# Tuning a minibinder against an antibiotic biosynthesis monooxygenase

The target is an antibiotic biosynthesis monooxygenase, and the sequence shown may be just one domain of it.

Target sequence: MRAMTVVKFKPKPGMEEEFEALYKSLKREFDGLRRMSLVKSTDGGYFGVGEWDSFDHLVAARQAMQDNLDKFRHTLSSFSEDMGVTDAMSGNVAFRWKFDGAVNGQ

Starting binder, 83 residues: SRRAEVAAAVDEDMAELRRKLARYEVSPKLRERVLRFIADTERALRTEPDVDEVYRAFYSELLQLDFAFGDPKAAQEAREAAQ

The predicted pose of the binder on its target:
Amino acid sequence: MRAMTVVKFKPKPGMEEEFEALYKSLKREFDGLRRMSLVKSTDGGYFGVGEWDSFDHLVAARQAMQDNLDKFRHTLSSFSEDMGVTDAMSGNVAFRWKFDGAVNGQ
Amino acid sequence: SRRAEVAAAVDEDMAELRRKLARYEVSPKLRERVLRFIADTERALRTEPDVDEVYRAFYSELLQLDFAFGDPKAAQEAREAAQ
Repeated sequence: MRAMTVVKFKPKPGMEEEFEALYKSLKREFDGLRRMSLVKSTDGGYFGVGEWDSFDHLVAARQAMQDNLDKFRHTLSSFSEDMGVTDAMSGNVAFRWKFDGAVNGQ
Repeated sequence: SRRAEVAAAVDEDMAELRRKLARYEVSPKLRERVLRFIADTERALRTEPDVDEVYRAFYSELLQLDFAFGDPKAAQEAREAAQ
């Protein structure tokens, strides 16, 4: 069963370009990571979306993800005293629709 | 058993959370959040019949908590810079 994460970030004013550059430069050699996107939100924040082969693969990647955060944490504003610099959620994919626009589906 | 495997993994990670509370400078709000999370998890391990729900609920929250702790090195450097 596939799993997904959504992690929100709020770069400090004036540090958006540095945040993006650091985030793009990270090594992501995680077992089971299928795809990842960084989305710039219309409210000036960002969110990263990751898809994993399973929730277990995501759980196994916890330390590497914390190590990566530490590389760009300095560019981020805090969300609250008890959340720190991210607002994250994750879970199993309950259902996934596939829309056949792929060349191998023809 | 699957329940025994989940309980062992969850117990070990709750122990690590307790070590982090001792090692990091944490706000009263974060400390209370972590302690409540541990208590709720201990109750779920005793009472929730769906062990895969216990596993998923625990690690979904723990993934967020992993990011809630500051970097001890960065916190010390900020203190030194403010002198």

Nobody has made or tested any binder described here: the structures are computed models, and the effects on binding are predictions.

## Facing the target's Glu81–Asp82 loop

The first mutant carries Ser27→Tyr/Gln64→His. The double-substituted form is predicted to grip the target far less tightly than the starting design, which stays the reference. In the reference, binder Ser27 sits in a loop and its side chain hydrogen-bonds to the backbone of target Glu81. Gln64, on helix 3, hydrogen-bonds to target Asp87 and to the backbone of Ala88. Tyr27 only leans against Glu81, and His64 only contacts Asp87. Losing hydrogen bonds at both sites probably hurts, though the pair can't be separated.

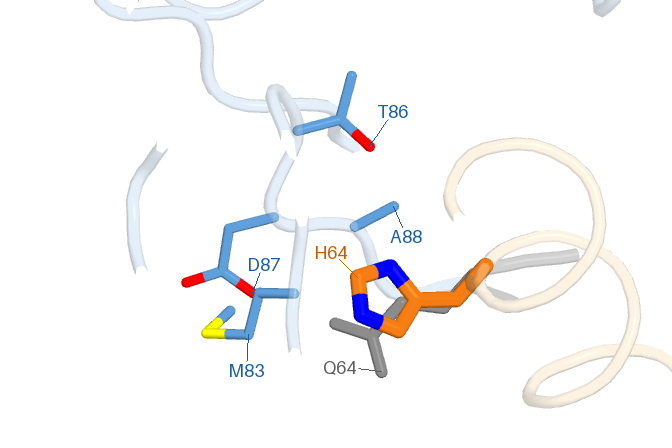
Gln64→His, with the old side chain in gray, the new one in orange and target residues Met83, Thr86, Asp87 and Ala88 in blue. Only one of the repeated predictions is pictured each time, with dashes for its possible hydrogen bonds; a bond that most other predictions lack is treated as absent in the text.

Next comes Asp13→Asn/Leu30→Ser. Predicted annotation for this pair: strongly affinity-reducing, so the starting design remains the reference. Asp13, on helix 1, forms a salt bridge with target Arg62, while Leu30, on helix 2, rests against target Asp82. For the mutant, the model doesn't settle on a placement it trusts, so there are no new contacts to read. A likely factor is that Asn is polar but uncharged and can't replace the salt bridge.

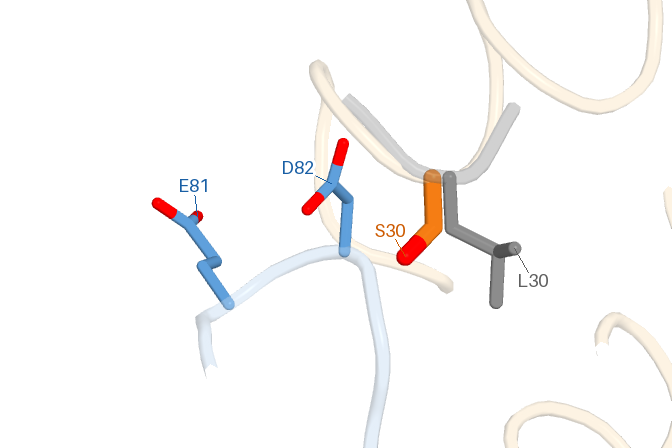
Leu30→Ser beside target residues Glu81 and Asp82.

The third mutant is Lys29→Arg/Tyr55→Leu. Predicted affinity annotation: a large decline from the reference, which doesn't change. On helix 2, Arg29 turns Lys29's simple contact with target Glu81 into a salt bridge. On helix 3, Tyr55 packs against target Phe55 and hydrogen-bonds to target Asp56, whereas Leu55 makes no lasting contact. Binder Asp71 also gains a salt bridge with target Arg73, yet the prediction still falls. The loss of Tyr55's ring and hydroxyl probably outweighs those gains.

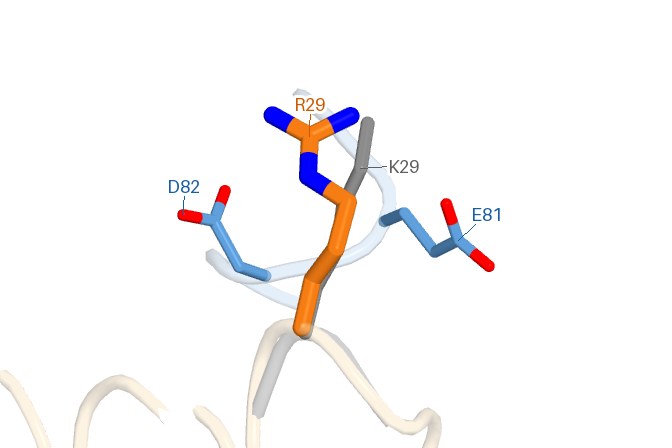
Lys29→Arg, with target residues Glu81 and Asp82.

## Over the target's Phe55–Val59 helix

Now Tyr59→Phe/Phe69→Ser, both on helix 3. What this variant is predicted to do to binding, relative to the reference, is reduce it severely; the starting design is kept. Tyr59 packs on target Phe55 and Val59, and Phe59 keeps both contacts while adding Arg62. At position 69, the Phe backbone hydrogen-bonds to target Arg73, and Ser69 has no stable contact. The whole pose also shifts, and binder Asp66 trades its salt bridge with target Arg62 for one with Arg73. With that much movement, the contacts don't show which substitution does the damage.

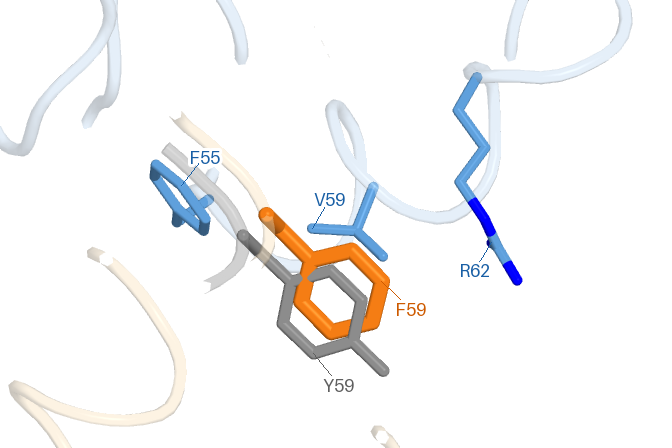
Tyr59→Phe, with target residues Phe55, Val59 and Arg62.

Arg56→Ala/Asp71→Ala trims two charged side chains on helix 3. The trimmed form is predicted to hold the target much less tightly, and the reference stands. Arg56 only grazes target Phe55 and Asn92, while Ala56 packs on Phe55. Asp71 lies near target Asp70, a like charge, and Ala71 lightly touches target Arg73. On paper, that looks harmless or even helpful. The listed contacts don't explain the large drop.

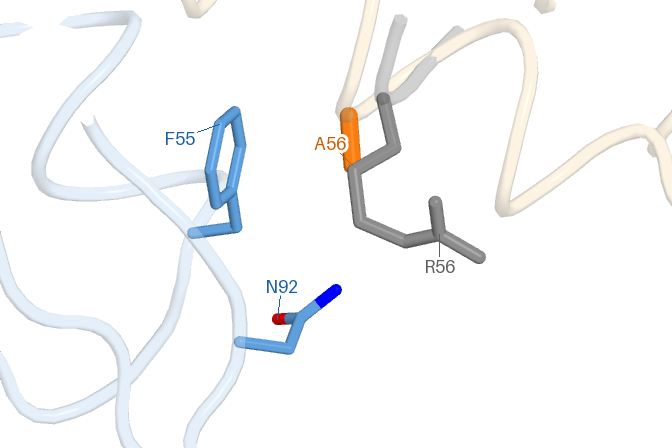
Arg56→Ala, with target residues Phe55 and Asn92.

Tyr55→Leu/Tyr59→Phe combines two substitutions already seen with other partners. Predicted annotation: strongly affinity-reducing, with no change of reference. Phe59 keeps Tyr59's contacts with target Phe55 and Val59. Leu55 again loses both the packing on Phe55 and the hydrogen bond to Asp56, and binder Ala68 loses its contact with target Met83. The likeliest weak point is position 55, where Leu has neither an aromatic ring nor a hydroxyl.

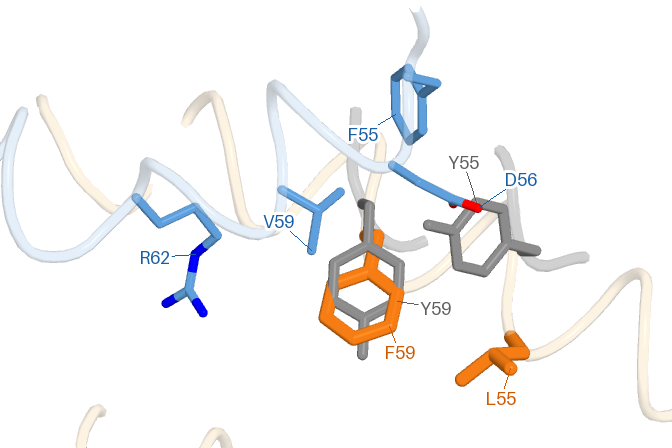
Tyr55→Leu and Tyr59→Phe, with target residues Phe55, Asp56, Val59 and Arg62.

Ser27→Tyr returns, this time as Ser27→Tyr/Ser60→Leu. Predicted affinity annotation: a large decline from the reference, which is retained. On helix 3, Leu60 packs on target Phe55 and Ser90, where Ser60 only skims them. In the loop, Tyr27 again rests on target Glu81 without Ser27's hydrogen bond to its backbone. Binder Phe67 and Ala68 also lose their contacts with target Val7 and Met83. Bulky Tyr may simply suit the loop poorly, since the extra contact at position 60 doesn't rescue the mutant.

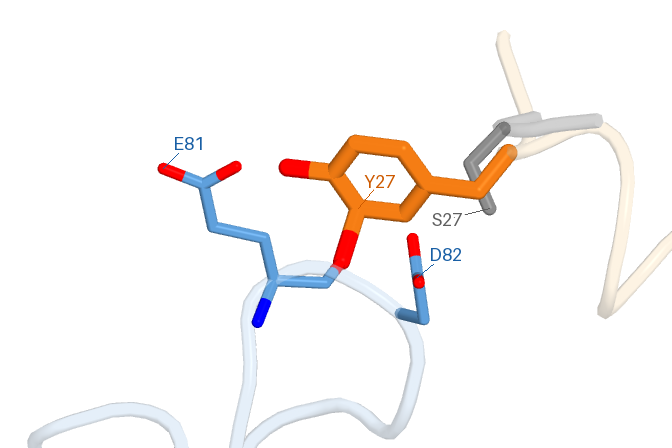
Ser27→Tyr, with target residues Glu81 and Asp82.

## Around the target's Arg62 and Gln66

Asp66→Arg/Phe67→Tyr changes two neighbors on helix 3. What this variant is predicted to do to binding, relative to the reference, is reduce it, though less drastically than the mutants above; the starting design stays. Asp66 forms a salt bridge with target Arg62. Arg66 puts a like charge there instead, although it gains hydrogen bonds to target Gln63 and Gln66. Tyr67 keeps all of Phe67's packing, adds Ala88, and its backbone hydrogen-bonds to target Arg73. Charge repulsion at Arg62 is a plausible cost that the new contacts don't repay.

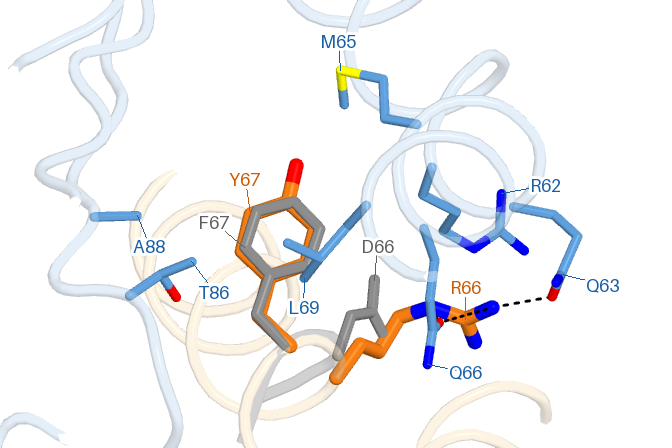
Asp66→Arg and Phe67→Tyr, with target residues Arg62, Gln63, Met65, Gln66, Leu69, Thr86 and Ala88.

Then Lys29→Glu/Leu62→Ile. This form is predicted to bind far less tightly, so the reference is unchanged. Lys29 contacts target Glu81 with an opposite charge. Glu29 still touches Glu81, and Asp82 as well, but now acid faces acid. On helix 3, Ile62 packs on target Arg62 just as Leu62 does. Repulsion at position 29 is the more obvious suspect, though the substitutions aren't tested apart.

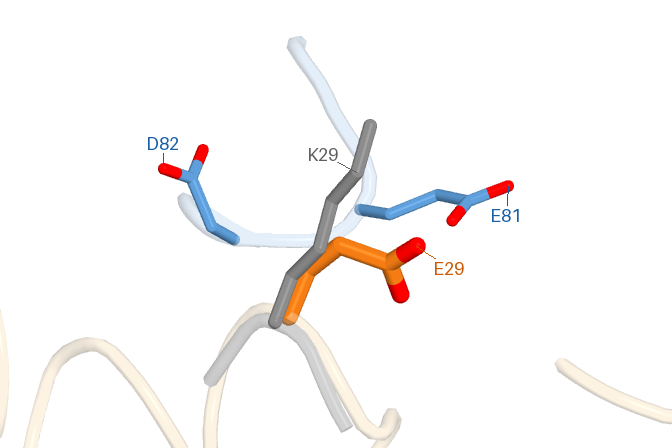
Lys29→Glu, with target residues Glu81 and Asp82.

Lys20→Arg/Asp66→Ser follows. Predicted annotation: strongly affinity-reducing; the starting design remains the reference. On helix 1, Lys20 hydrogen-bonds to target Gln66, while Arg20 merely brushes Gln63 and Gln66. Ser66 gives up Asp66's salt bridge with target Arg62 and keeps only a hydrogen bond from its own backbone to Gln66. Loss of the negative charge opposite Arg62 probably contributes.

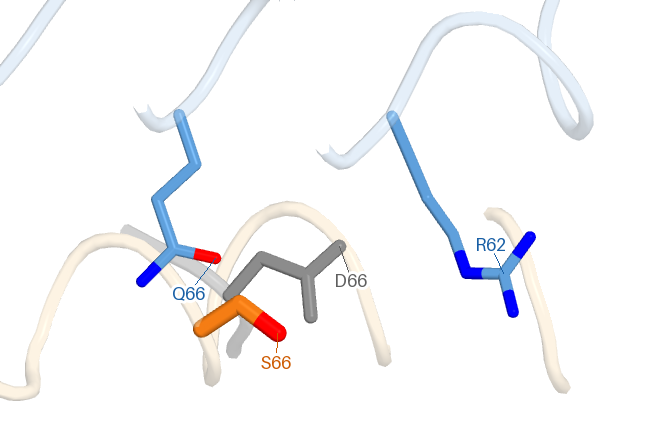
Asp66→Ser, with target residues Arg62 and Gln66.

Lys20→Gly/Arg33→Gln removes a positive charge from helix 1 and another from helix 2. Predicted affinity annotation: a large decline from the reference, which holds its place. Lys20 hydrogen-bonds to target Gln66. Arg33 packs on target Asp82 and hydrogen-bonds to its backbone. The mutant's modelled placement is too uncertain to compare contacts. Gln33 could still hydrogen-bond, but it has no charge to offer acidic Asp82, which may be part of the problem.

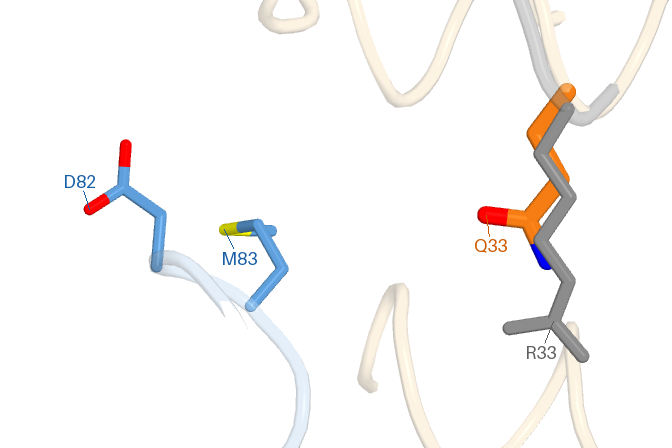
Arg33→Gln, with target residues Asp82 and Met83.

## The buried side of helix 3

Tyr55→Met/Leu63→Lys puts a flexible chain at one site and a charge at the other. What this variant is predicted to do to binding, relative to the reference, is reduce it severely, and the reference stays put. Tyr55 provides packing on target Phe55 and a hydrogen bond to Asp56. Leu63 packs on target Phe55, Leu58 and Arg62. The model gives no reliable placement for the mutant. A positive Lys is a poor match for a site lined by Phe, Leu and another positive side chain.

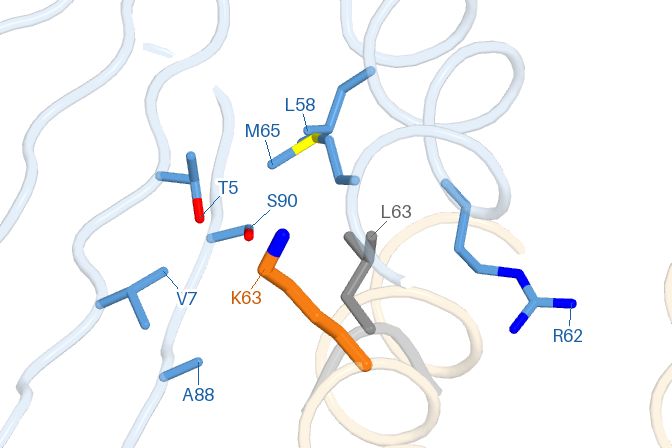
Leu63→Lys, with target residues Thr5, Val7, Leu58, Arg62, Met65, Ala88 and Ser90.

Ser60→Arg/Leu63→Arg brings two positive charges to the same helix. The doubly charged form is predicted to grip the target far less tightly, so the starting design is still the reference. Ser60 is small and just reaches target Phe55 and Ser90, while Leu63 fills the greasy site described above. Again, the mutant's placement is not dependable. As with Lys63, a charged side chain probably suits Leu63's surroundings badly.

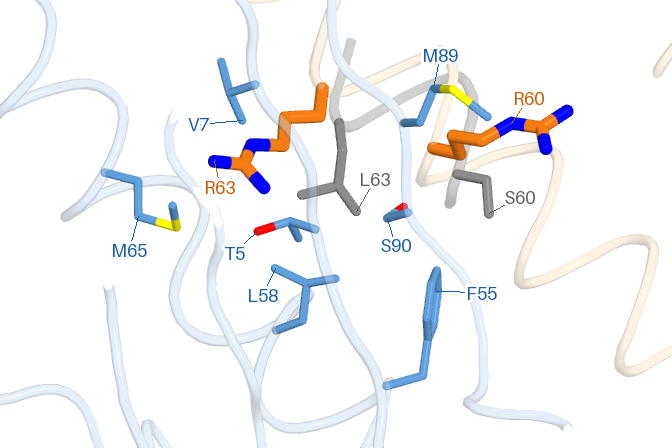
Ser60→Arg and Leu63→Arg, with target residues Thr5, Val7, Phe55, Leu58, Met65, Met89 and Ser90.

Phe67→Leu/Gly70→Asn tests the far end of helix 3. Predicted annotation: strongly affinity-reducing, with the same reference kept. Phe67 packs on target Val7, Met65, Gln66, Leu69 and Thr86. Leu67 holds on to only Gln66 and Leu69. Position 70 stays peripheral: Gly70 skims target Arg73, and Asn70 skims Arg73 and Val85. The smaller, non-aromatic Leu probably fills the Phe67 site poorly.

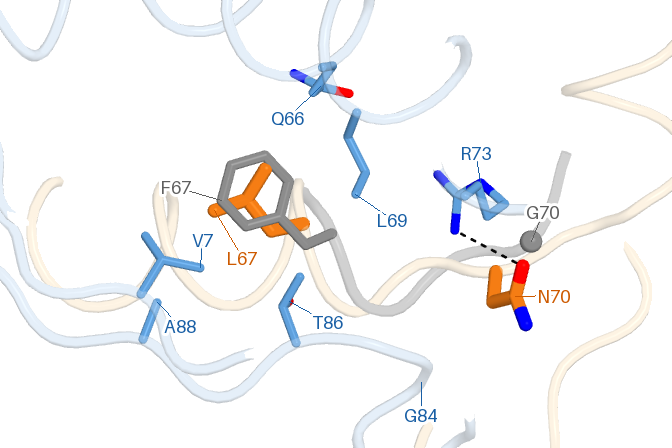
Phe67→Leu and Gly70→Asn, with target residues Val7, Gln66, Leu69, Arg73, Gly84, Thr86 and Ala88.

## Arg62 again, and the periphery

Asp66→Glu/Phe69→Leu keeps an acid at 66 and a hydrophobic residue at 69. Predicted affinity annotation: an improvement over the reference. Both substitutions are carried forward, and this mutant becomes the new reference. Glu66 keeps the salt bridge with target Arg62 and adds a hydrogen bond to Gln66. Leu69 loses the backbone hydrogen bond to Arg73. Elsewhere, binder Arg33 gains a salt bridge with target Asp82, but Lys20 loses its hydrogen bond to Gln66. Glu's longer acidic side chain may serve both Arg62 and Gln66, though Leu69 could also contribute.

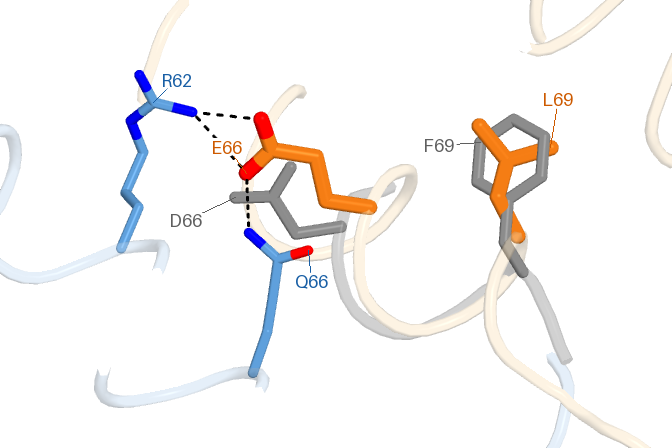
Asp66→Glu and Phe69→Leu, with target residues Arg62 and Gln66.

On this new background comes Gln64→His/Ala68→Pro. What the variant is predicted to do to binding, relative to the reference, is reduce it severely, so neither substitution is kept. Gln64 now hydrogen-bonds to target Thr86 and to the backbones of Met83, Thr86 and Ala88. His64 retains only the bond to Ala88's backbone. Pro68 swaps Ala68's contact with target Met83 for one with Gly84, and binder Arg33 loses its salt bridge with Asp82. The thinner hydrogen bonding at 64 is a reasonable partial explanation.

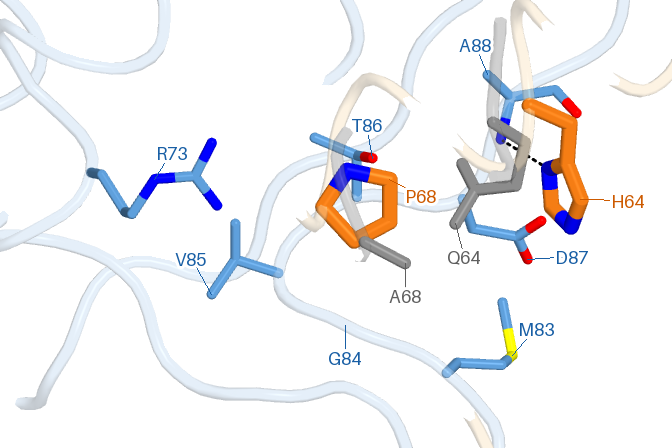
Gln64→His and Ala68→Pro, with target residues Arg73, Met83, Gly84, Val85, Thr86, Asp87 and Ala88.

Ala9→Glu/Glu25→Asp alters helix 1 and the loop after it. This form is predicted to grip the target more tightly. Both substitutions join Glu66 and Leu69 in the new reference. Neither position touches the target before or after the change. The differences appear at the end of helix 3, where binder Asp71 pairs with target Arg73 and binder Lys73 with target Asp70, while Pro72 loses its contact with Arg73. The contacts don't show how such distant substitutions would produce this.

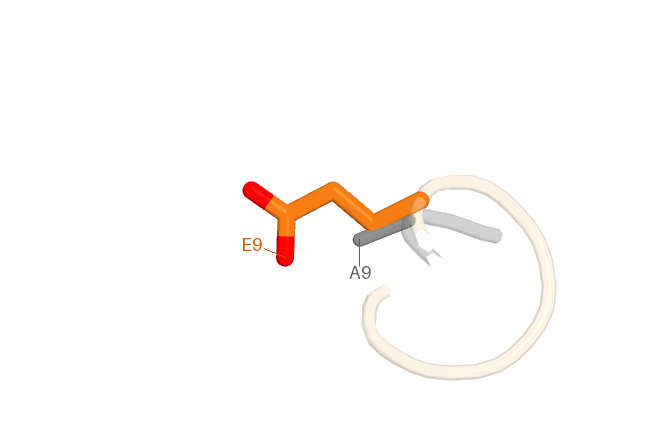
Ala9→Glu, at a position with no target residue close enough to be drawn.

Tyr55→Phe/Leu62→Phe is the next mutant. Predicted annotation: affinity-reducing, by a clear but not extreme margin; the reference is unchanged. Phe55 still packs on target Phe55 and Val59, and touches Asp56, but it can't make Tyr55's hydrogen bond. Phe62 packs on target Arg62, which Leu62 only skims. Meanwhile, Glu66 loses its salt bridge with Arg62, and Lys73 loses its own with Asp70. The missing Tyr55 hydroxyl is one likely cost.

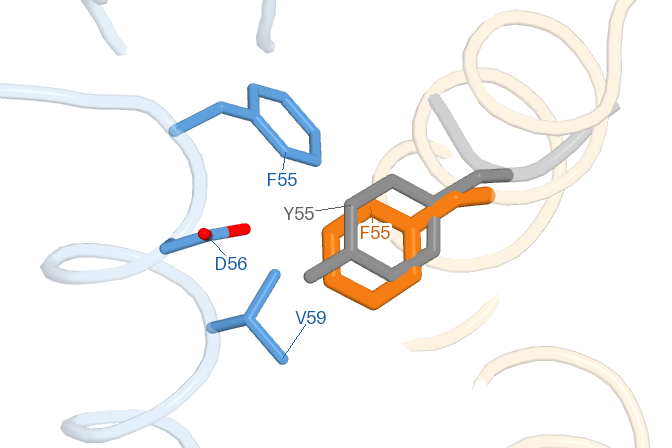
Tyr55→Phe, with target residues Phe55, Asp56 and Val59.

Asp13→Ser/Leu62→Ser puts a small polar residue at both sites. Predicted affinity annotation: a large decline from the reference, which is kept. Asp13's salt bridge with target Arg62 shrinks to a faint touch from Ser13, and Ser62 makes no stable contact. Binder Asp71 and Lys73 also lose their salt bridges with target Arg73 and Asp70. Removing the acid opposite Arg62 is a likely contributor, as with Asn13 earlier.

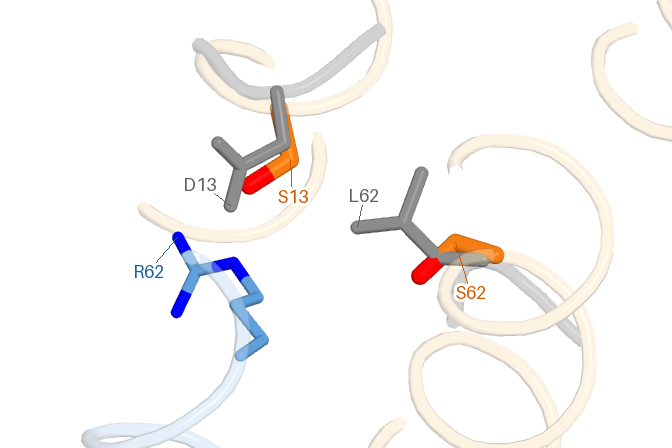
Asp13→Ser and Leu62→Ser, with target residue Arg62.

The overall best design is therefore the starting binder with Ala9→Glu, Glu25→Asp, Asp66→Glu and Phe69→Leu. Its binding is predicted to be far better than that of the start.

Final binder: SRRAEVAAEVDEDMAELRRKLARYDVSPKLRERVLRFIADTERALRTEPDVDEVYRAFYSELLQLEFALGDPKAAQEAREAAQ

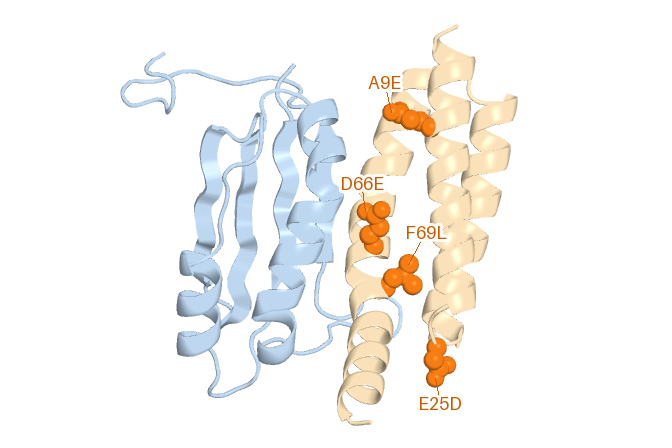
The whole final complex, with the target in pale blue, the binder in pale orange and the side chains that differ from the start as orange spheres.

## What this target wants from a binder

Every mutant here carries two substitutions, so these lessons are what the predictions favor, not isolated effects.

Target Arg62 favors acids. Asp13 and Glu66 both pair with it in the final model. Asn or Ser at 13, and Ser or Arg at 66, all appear in weaker predicted binders. Glu66 appears in the improved one, alongside Leu69.

Helix 3 carries most of the interface. Position 55 favors Tyr, which offers both a ring and a hydroxyl: mutants with Leu, Met or Phe all score worse. Position 63 favors a hydrophobic residue such as Leu, not Lys or Arg. Position 67 favors Phe; the Leu mutant loses much of its packing, while the Tyr mutant keeps it but is confounded by Arg66. Position 64 favors Gln, whose hydrogen bonds His only partly replaces. Tyr59 is best left alone, although its contacts don't explain why the Phe mutants fall.

Opposite target Glu81 and Asp82, the predictions favor keeping Ser27, Lys29, Leu30 and Arg33. Bulky Tyr27 and acidic Glu29 look unpromising. Arg29 remains unresolved because it is only tried with Leu55.

Avoid positive charge facing Arg62, acids facing Glu81, and charged side chains in the Leu63 site. Don't write off positions that never touch the target either: Glu9 and Asp25 arrive with a predicted gain that the contacts can't explain.